# Side-chain recognition between an antibody and a GAF domain

The target is a GAF domain-containing protein from Planctobacterium marinum. The site spans a helical face near its N-terminus and a neighboring strand, mixing hydrophobic and charged side chains.

Target sequence: MDPLFKLNTCLTNPDLSGQQKLEMVCATVHKLIPGADRVSLWLFNESKSQVSSLICFDATSKSWCDQITLRREDFGIYFDAILNREFVDAPDAATHPDTKCFNESYFTPLNIQSLLDYILHRNFEPQGILCCESVGRQVHWSEEDKQTLKKIARSCSFFFNLSTN

Starting antibody Fv: VH: QVQLKQSGPGLVQPSQSLSITCTVSGFSLTSYGVHWVRQSPGKGLEWLGVIWGGGSTIYNTPFTSRLSINKDNSKSQVFFKMNSLQSNDTAIYYCARSFSNEPSYLDYWGQGTLVTVSA VL: DILLTQSPVILSVSPGERVSFSCRASQSVVVLLHWYQQRTNGSPRLLIKYAFLEEDGIPSRFSGSGSGTDFTLSINSVESEDIADYYCQQSRSAPLTFGAGTKLELK

Backbone model:
Amino acid sequence: MDPLFKLNTCLTNPDLSGQQKLEMVCATVHKLIPGADRVSLWLFNESKSQVSSLICFDATSKSWCDQITLRREDFGIYFDAILNREFVDAPDAATHPDTKCFNESYFTPLNIQSLLDYILHRNFEPQGILCCESVGRQVHWSEEDKQTLKKIARSCSFFFNLSTN
Amino acid sequence: QVQLKQSGPGLVQPSQSLSITCTVSGFSLTSYGVHWVRQSPGKGLEWLGVIWGGGSTIYNTPFTSRLSINKDNSKSQVFFKMNSLQSNDTAIYYCARSFSNEPSYLDYWGQGTLVTVSA
Amino acid sequence: DILLTQSPVILSVSPGERVSFSCRASQSVVVLLHWYQQRTNGSPRLLIKYAFLEEDGIPSRFSGSGSGTDFTLSINSVESEDIADYYCQQSRSAPLTFGAGTKLELK
Repeated sequence: MDPLFKLNTCLTNPDLSGQQKLEMVCATVHKLIPGADRVSLWLFNESKSQVSSLICFDATSKSWCDQITLRREDFGIYFDAILNREFVDAPDAATHPDTKCFNESYFTPLNIQSLLDYILHRNFEPQGILCCESVGRQVHWSEEDKQTLKKIARSCSFFFNLSTN
Repeated sequence: QVQLKQSGPGLVQPSQSLSITCTVSGFSLTSYGVHWVRQSPGKGLEWLGVIWGGGSTIYNTPFTSRLSINKDNSKSQVFFKMNSLQSNDTAIYYCARSFSNEPSYLDYWGQGTLVTVSA
Repeated sequence: DILLTQSPVILSVSPGERVSFSCRASQSVVVLLHWYQQRTNGSPRLLIKYAFLEEDGIPSRFSGSGSGTDFTLSINSVESEDIADYYCQQSRSAPLTFGAGTKLELK
């Protein structure tokens, strides 16, 4: 059975917890997208001045990462890019004009080389981000990879109301 | 390299207490739950309880009066104590890890501790 | 408590054969059903989580299916290292419960 179809069935099921749904999203992205070594979902605050992780899986350490918050005042170029274009495709994240702001505090310590992010919506408004990153190697995301992650982001947006804090 | 290492085998006299320490590495006890499961020929795999990342516990109903799970986050240790052991408590006792504060799969297990309750 | 019934008790197969393990729950567990392998003298090893999601590092010959009350673990071509006991476990509700297991042996 198609893993994306199974995921969509689970995301609509009210008997599954939000945490269980977040874990299934991460596992499905990691399974379906070559080079998706880190997978995370993020939630914006109301003013879009910051974004906080809901969940982060790192397959290289086989661990779920601690919650972190990123502020727009520190990473404004990235926030503008993702909020305006609704995605960021950065096969060379360290040099990409919209993502290089993360080099010192995020990419270098974690050895992140490539990034593919899509916006998550709620009621046609930006709500969060689905983030997919490679570790230790550059990945040129194929059109199939981008379409797969976009479909998963749309499923999250349509079927899954991310919790607010 | 996630690891859960348990204290060694034990011989326990009837009606005495069992203590097992599970020492973890490669993850923080503040972010994961640690469960205890025992395995015996008569009852198979039997879940005993859990201590969550935040420190709250749930015990399986038959064990609530005699089971205590505690931890020391700074030492990366989880402490299992069960009182009033009888011969049908002879089993291999495991600690095992789960993510989050709700019932889940158990992704990493300790090596097990054989506990024999003498007749 | 949710009872998990595994069948058969023993599977005897030749190398290269496809094998399937059954787990039935006494009430719906949705997809909150997980599979473990336990080799002789070893600890349980997580194979499949959420009925159909393979744990990272598990051989591709393993797969899981099912939802609600009926679940299947499959090995599409059995290898000698697959000799073990296999258990299902539900996490729909505490207490967590396990099936009694199915022993896989080679002819």

Every structure here is predicted, and every binding outcome is computed from those models, not measured. Numbering runs sequentially along each chain. Antibody residues are marked heavy or light; all others belong to the target.

Initially, the heavy chain reaches Ser17, Gln19, Gln20, Glu23 and Trp64, while the light chain covers Cys10, Leu16 and Met24 and forms salt bridges with Lys31 and Lys62. Each trial modifies the incumbent, the best design so far.

## Trial 1: heavy Y32F + heavy R97M + light V31I

When these changes are modeled, the complex is destabilized. Heavy Tyr32 packs against Trp64 and hydrogen-bonds to its backbone; phenylalanine, lacking the hydroxyl, does neither. Heavy Met97 loses arginine's marginal contact with Lys62 and Ser63, and light Ile31 keeps Leu16 but releases Cys10. Any of these losses could contribute.

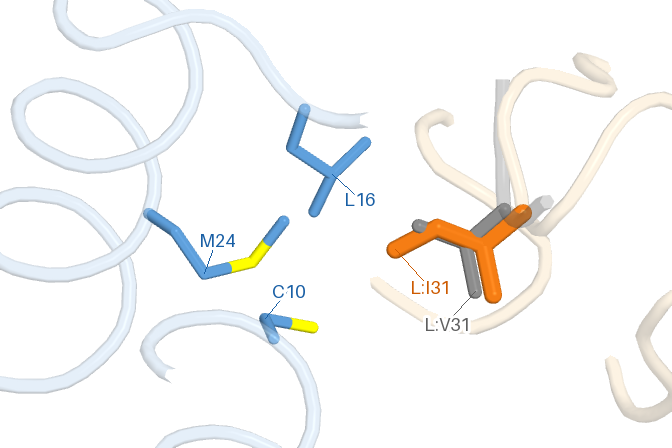
Light V31I near Cys10, Leu16 and Met24, with the old side chain gray, the new orange and target residues blue. Throughout, dashed lines are the polar contacts of just the one model drawn; the text counts only contacts that most of the models share.

## Trial 2: heavy F99Y + light V31P + light Y50K

If we introduce this trio, we see much looser predicted binding. No reliable docking emerges. Proline constrains the backbone beside Cys10 and Leu16, and lysine removes the light Tyr50 ring from Met24, but neither can be singled out.

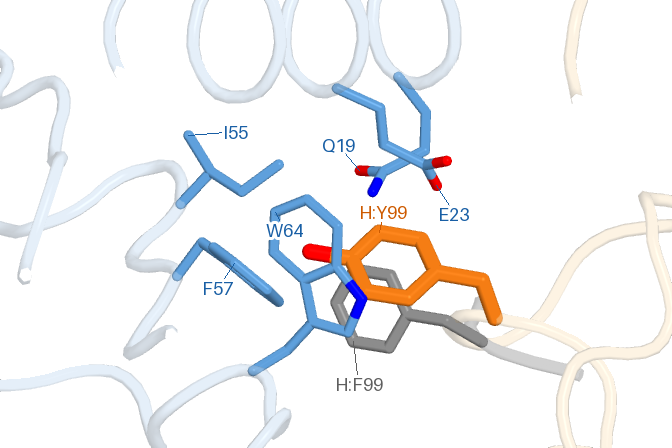
Heavy F99Y, overlaid on the earlier pose, with Glu23, Ile55 and Trp64.

## Trial 3: heavy E102D

The computed outcome for target engagement is a large loss. Heavy Glu102 hydrogen-bonds to Ser17 and lies against Gln20. Aspartate keeps the charge with one methylene less, but its placement on the target is too uncertain to reveal a cause.

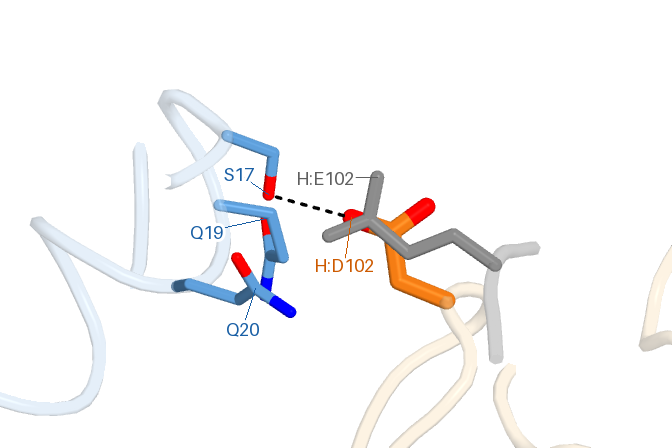
Heavy E102D beside Ser17, Gln19 and Gln20.

## Trial 4: light V30T

With light V30T in place, predicted binding falls sharply. The model finds no dependable arrangement. Threonine trades a methyl for a hydroxyl, probably a poor partner for Leu16, against which valine rests.

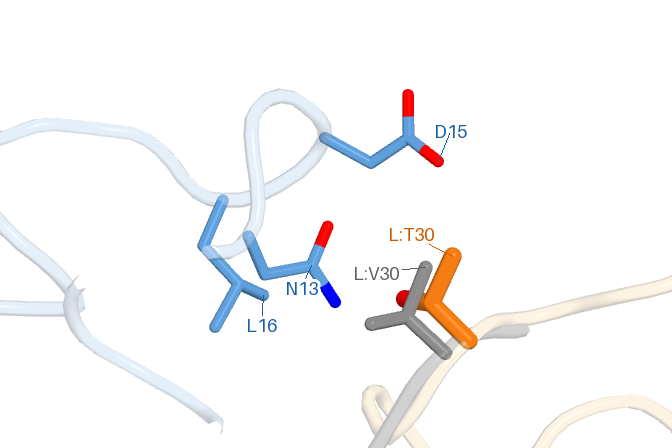
Light V30T beside Asn13, Asp15 and Leu16.

## Trial 5: heavy F99Y + heavy P103S + light A51D

Predicted affinity improves over the incumbent. Light Ala51 has no steady partner, whereas aspartate forms a salt bridge with Lys6, which also gains a hydrogen bond from the backbone of light Gly66. Heavy Tyr99 retains Trp64 but leaves Glu23 and Ile55; heavy Ser103, like proline, only grazes Gln20.

The charge pair is a plausible source of the gain, though it is not isolated. All three changes are carried forward.

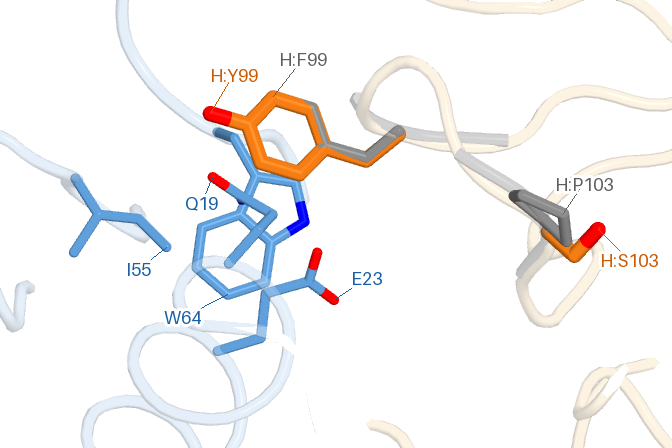
Heavy F99Y + heavy P103S near Gln19, Glu23, Ile55 and Trp64.

## Trial 6: heavy Y32I

This variant is predicted to lower affinity. Isoleucine gives up both the packing and the backbone hydrogen bond at Trp64, and heavy Tyr105 loses its bond to Glu23. Hydrophobic bulk alone apparently cannot replace tyrosine's ring and hydroxyl.

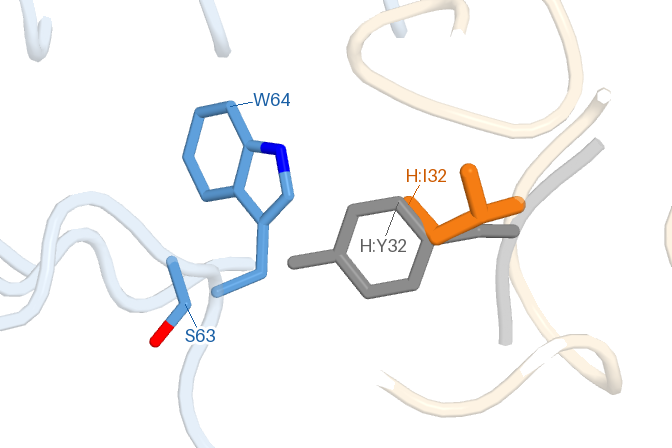
Heavy Y32I beside Ser63 and Trp64.

## Trial 7: heavy S100T + light V30H + light D56N

Modeling these changes strongly destabilizes the complex. They add a branch beside Gln19, put a polar ring by Leu16 and remove the charge paired with Lys62. Without a trustworthy structure, their effects cannot be separated.

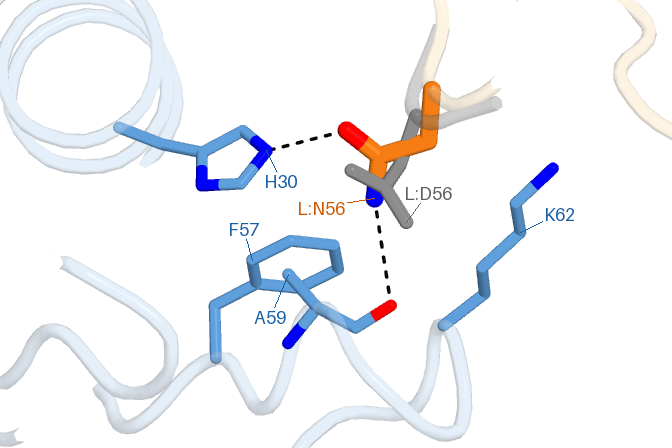
Light D56N among His30, Phe57, Ala59 and Lys62.

## Trial 8: heavy Y32H + heavy S100T + light L32M

Introducing this set gives far looser predicted binding. Heavy His32 loses Trp64, heavy Thr100 shifts from Gln19 to Trp64, and light Met32 keeps Leu16 but drops Gln20. Light Val30 and light Val31 also lose hydrophobic contacts. New salt bridges to Lys62 and Asp15 evidently do not compensate.

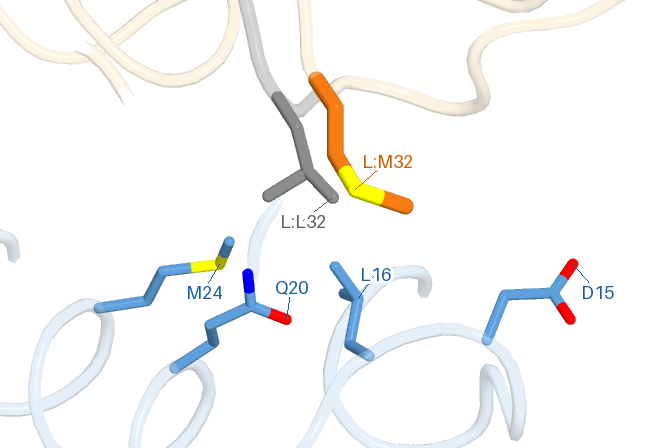
Light L32M near Asp15, Leu16, Gln20 and Met24.

## Trial 9: light V30T

On the present incumbent, the modeled outcome is a loss of engagement. Threonine merely brushes Asn13 and Leu16, and neighboring light Val31 loses Met24. Both tests of this change suggest that Leu16 prefers a nonpolar partner.

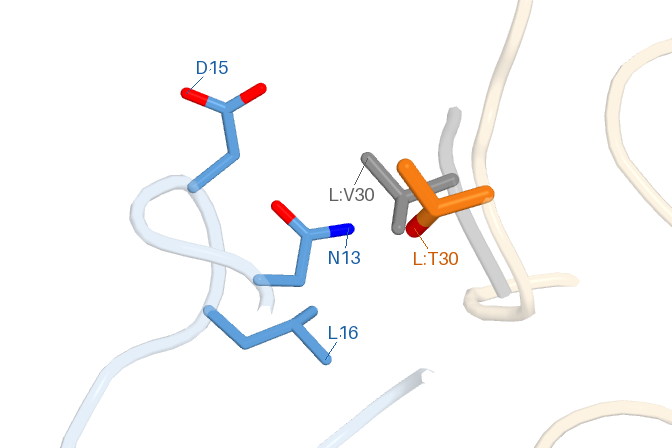
Light V30T with Asn13, Asp15 and Leu16.

## Trial 10: heavy E102D

With this change in place, predicted binding stays about level. Aspartate preserves the Ser17 hydrogen bond and adds contacts with Gln19 and Gln20, without net benefit, so glutamate stays. The contrast with trial 3 suggests that tolerance for the shorter acid depends on the surrounding sequence.

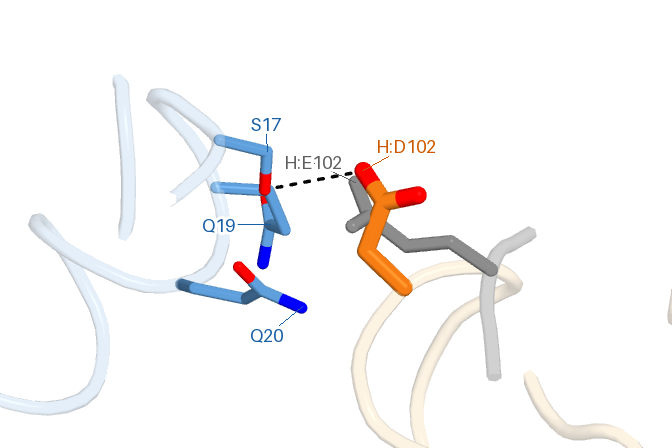
Heavy E102D with Ser17, Gln19 and Gln20.

## Trial 11: light L32F

Computed affinity declines steeply from the incumbent. Phenylalanine touches Leu16 and Gln20 just as leucine does, but heavy Tyr105 loses its hydrogen bond to Glu23 and heavy Tyr108 leaves Lys62. The larger, rigid ring may displace the rest of the interface.

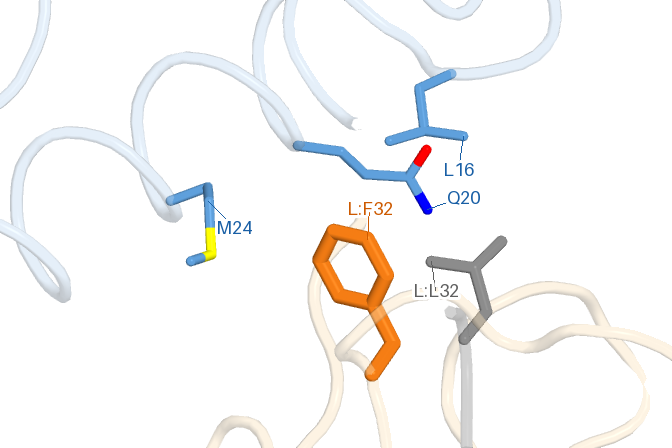
Light L32F beside Leu16, Gln20 and Met24.

## Trial 12: heavy Y99G + light V31R + light Y50D

This variant is predicted to be strongly affinity-lowering. No credible complex forms. Glycine removes the ring against Trp64, arginine brings charge to Cys10 and Met24, and aspartate replaces a hydrogen-bond donor to Glu23 with a like charge. Each is a plausible liability.

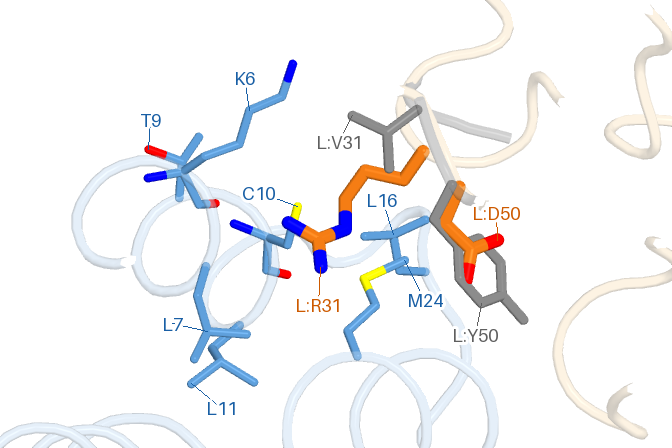
Light V31R + light Y50D, overlaid on the earlier pose, near Lys6, Cys10, Leu16 and Met24.

## Trial 13: heavy S100G

When heavy S100G is modeled, the complex is stabilized. Serine's contact with Gln19 disappears and nothing replaces it, so contacts do not explain the gain. Glycine may relieve crowding or permit a better loop conformation. The change joins the incumbent.

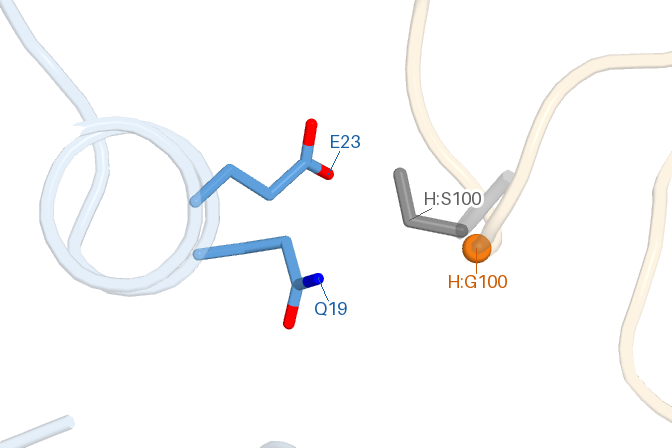
Heavy S100G beside Gln19 and Glu23.

## Trial 14: light F52E

If we introduce light F52E, predicted binding becomes much looser. Glutamate still lies against Lys6 and adds a salt bridge to it, while light Asp56 loses its bridge to Lys62. Because light Asp51 already pairs with Lys6, an adjacent acid may bring repulsion while sacrificing aromatic surface.

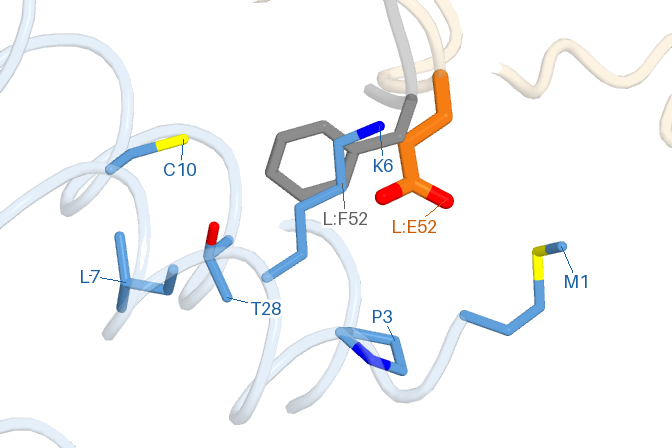
Light F52E near Pro3, Lys6, Leu7 and Cys10.

## Trial 15: light D56A

The predicted outcome for engagement is an improvement. Alanine surrenders a hydrogen bond to His30 and a salt bridge with Lys62, settling instead against Phe57 and Ala59. Light Phe52 gains Pro3, and light Leu53 gains Thr28. A methyl may fit here without the cost of stripping water from a carboxylate. The change is kept.

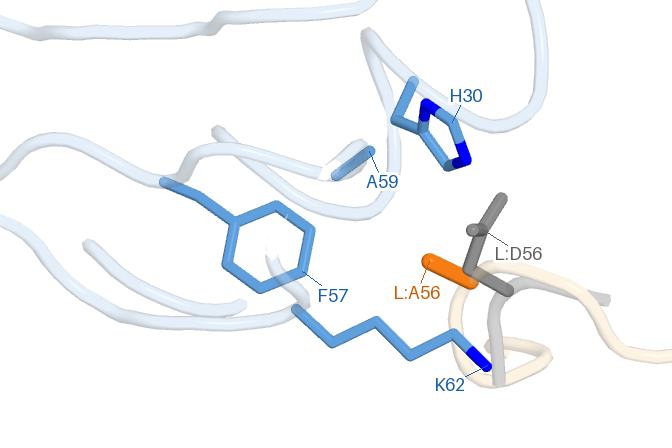
Light D56A among His30, Phe57, Ala59 and Lys62.

## What the target favors

The best design combines heavy F99Y + heavy S100G + heavy P103S with light A51D + light D56A. It is predicted to bind far better than the starting antibody, with a confidently modeled interface.

Final sequence: VH: QVQLKQSGPGLVQPSQSLSITCTVSGFSLTSYGVHWVRQSPGKGLEWLGVIWGGGSTIYNTPFTSRLSINKDNSKSQVFFKMNSLQSNDTAIYYCARSYGNESSYLDYWGQGTLVTVSA VL: DILLTQSPVILSVSPGERVSFSCRASQSVVVLLHWYQQRTNGSPRLLIKYDFLEEAGIPSRFSGSGSGTDFTLSINSVESEDIADYYCQQSRSAPLTFGAGTKLELK

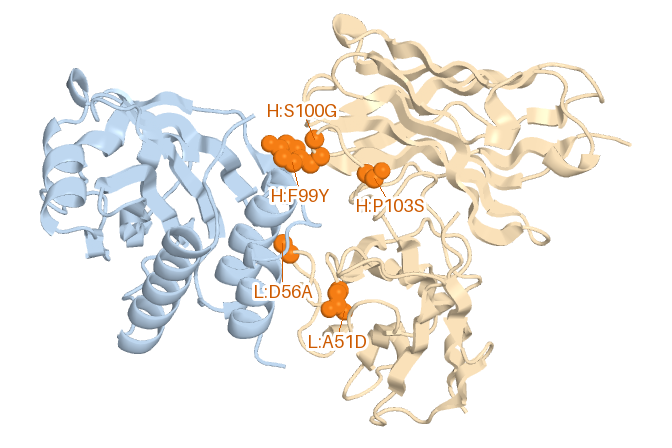
The final complex, with the target pale blue, the antibody pale orange and changed side chains as orange spheres.

The predictions favor tyrosine at heavy 32 and an aromatic ring at heavy 99 against Trp64, with modest aliphatic side chains at light 30, 31 and 32 around Leu16. Heavy Tyr105 and light Tyr50 supply hydrogen bonds to Glu23, and an acid at heavy 102 meets Ser17. Light Asp51 and light Glu54 pair with Lys6 and Lys31, while light 52 does better as phenylalanine than as a further acid. Small residues suit heavy 100 and light 56.

The models discourage polar groups or extra bulk against Leu16, replacement of heavy Tyr32, and reliance on salt bridges alone: one can appear as predicted binding weakens, and another vanish as it strengthens.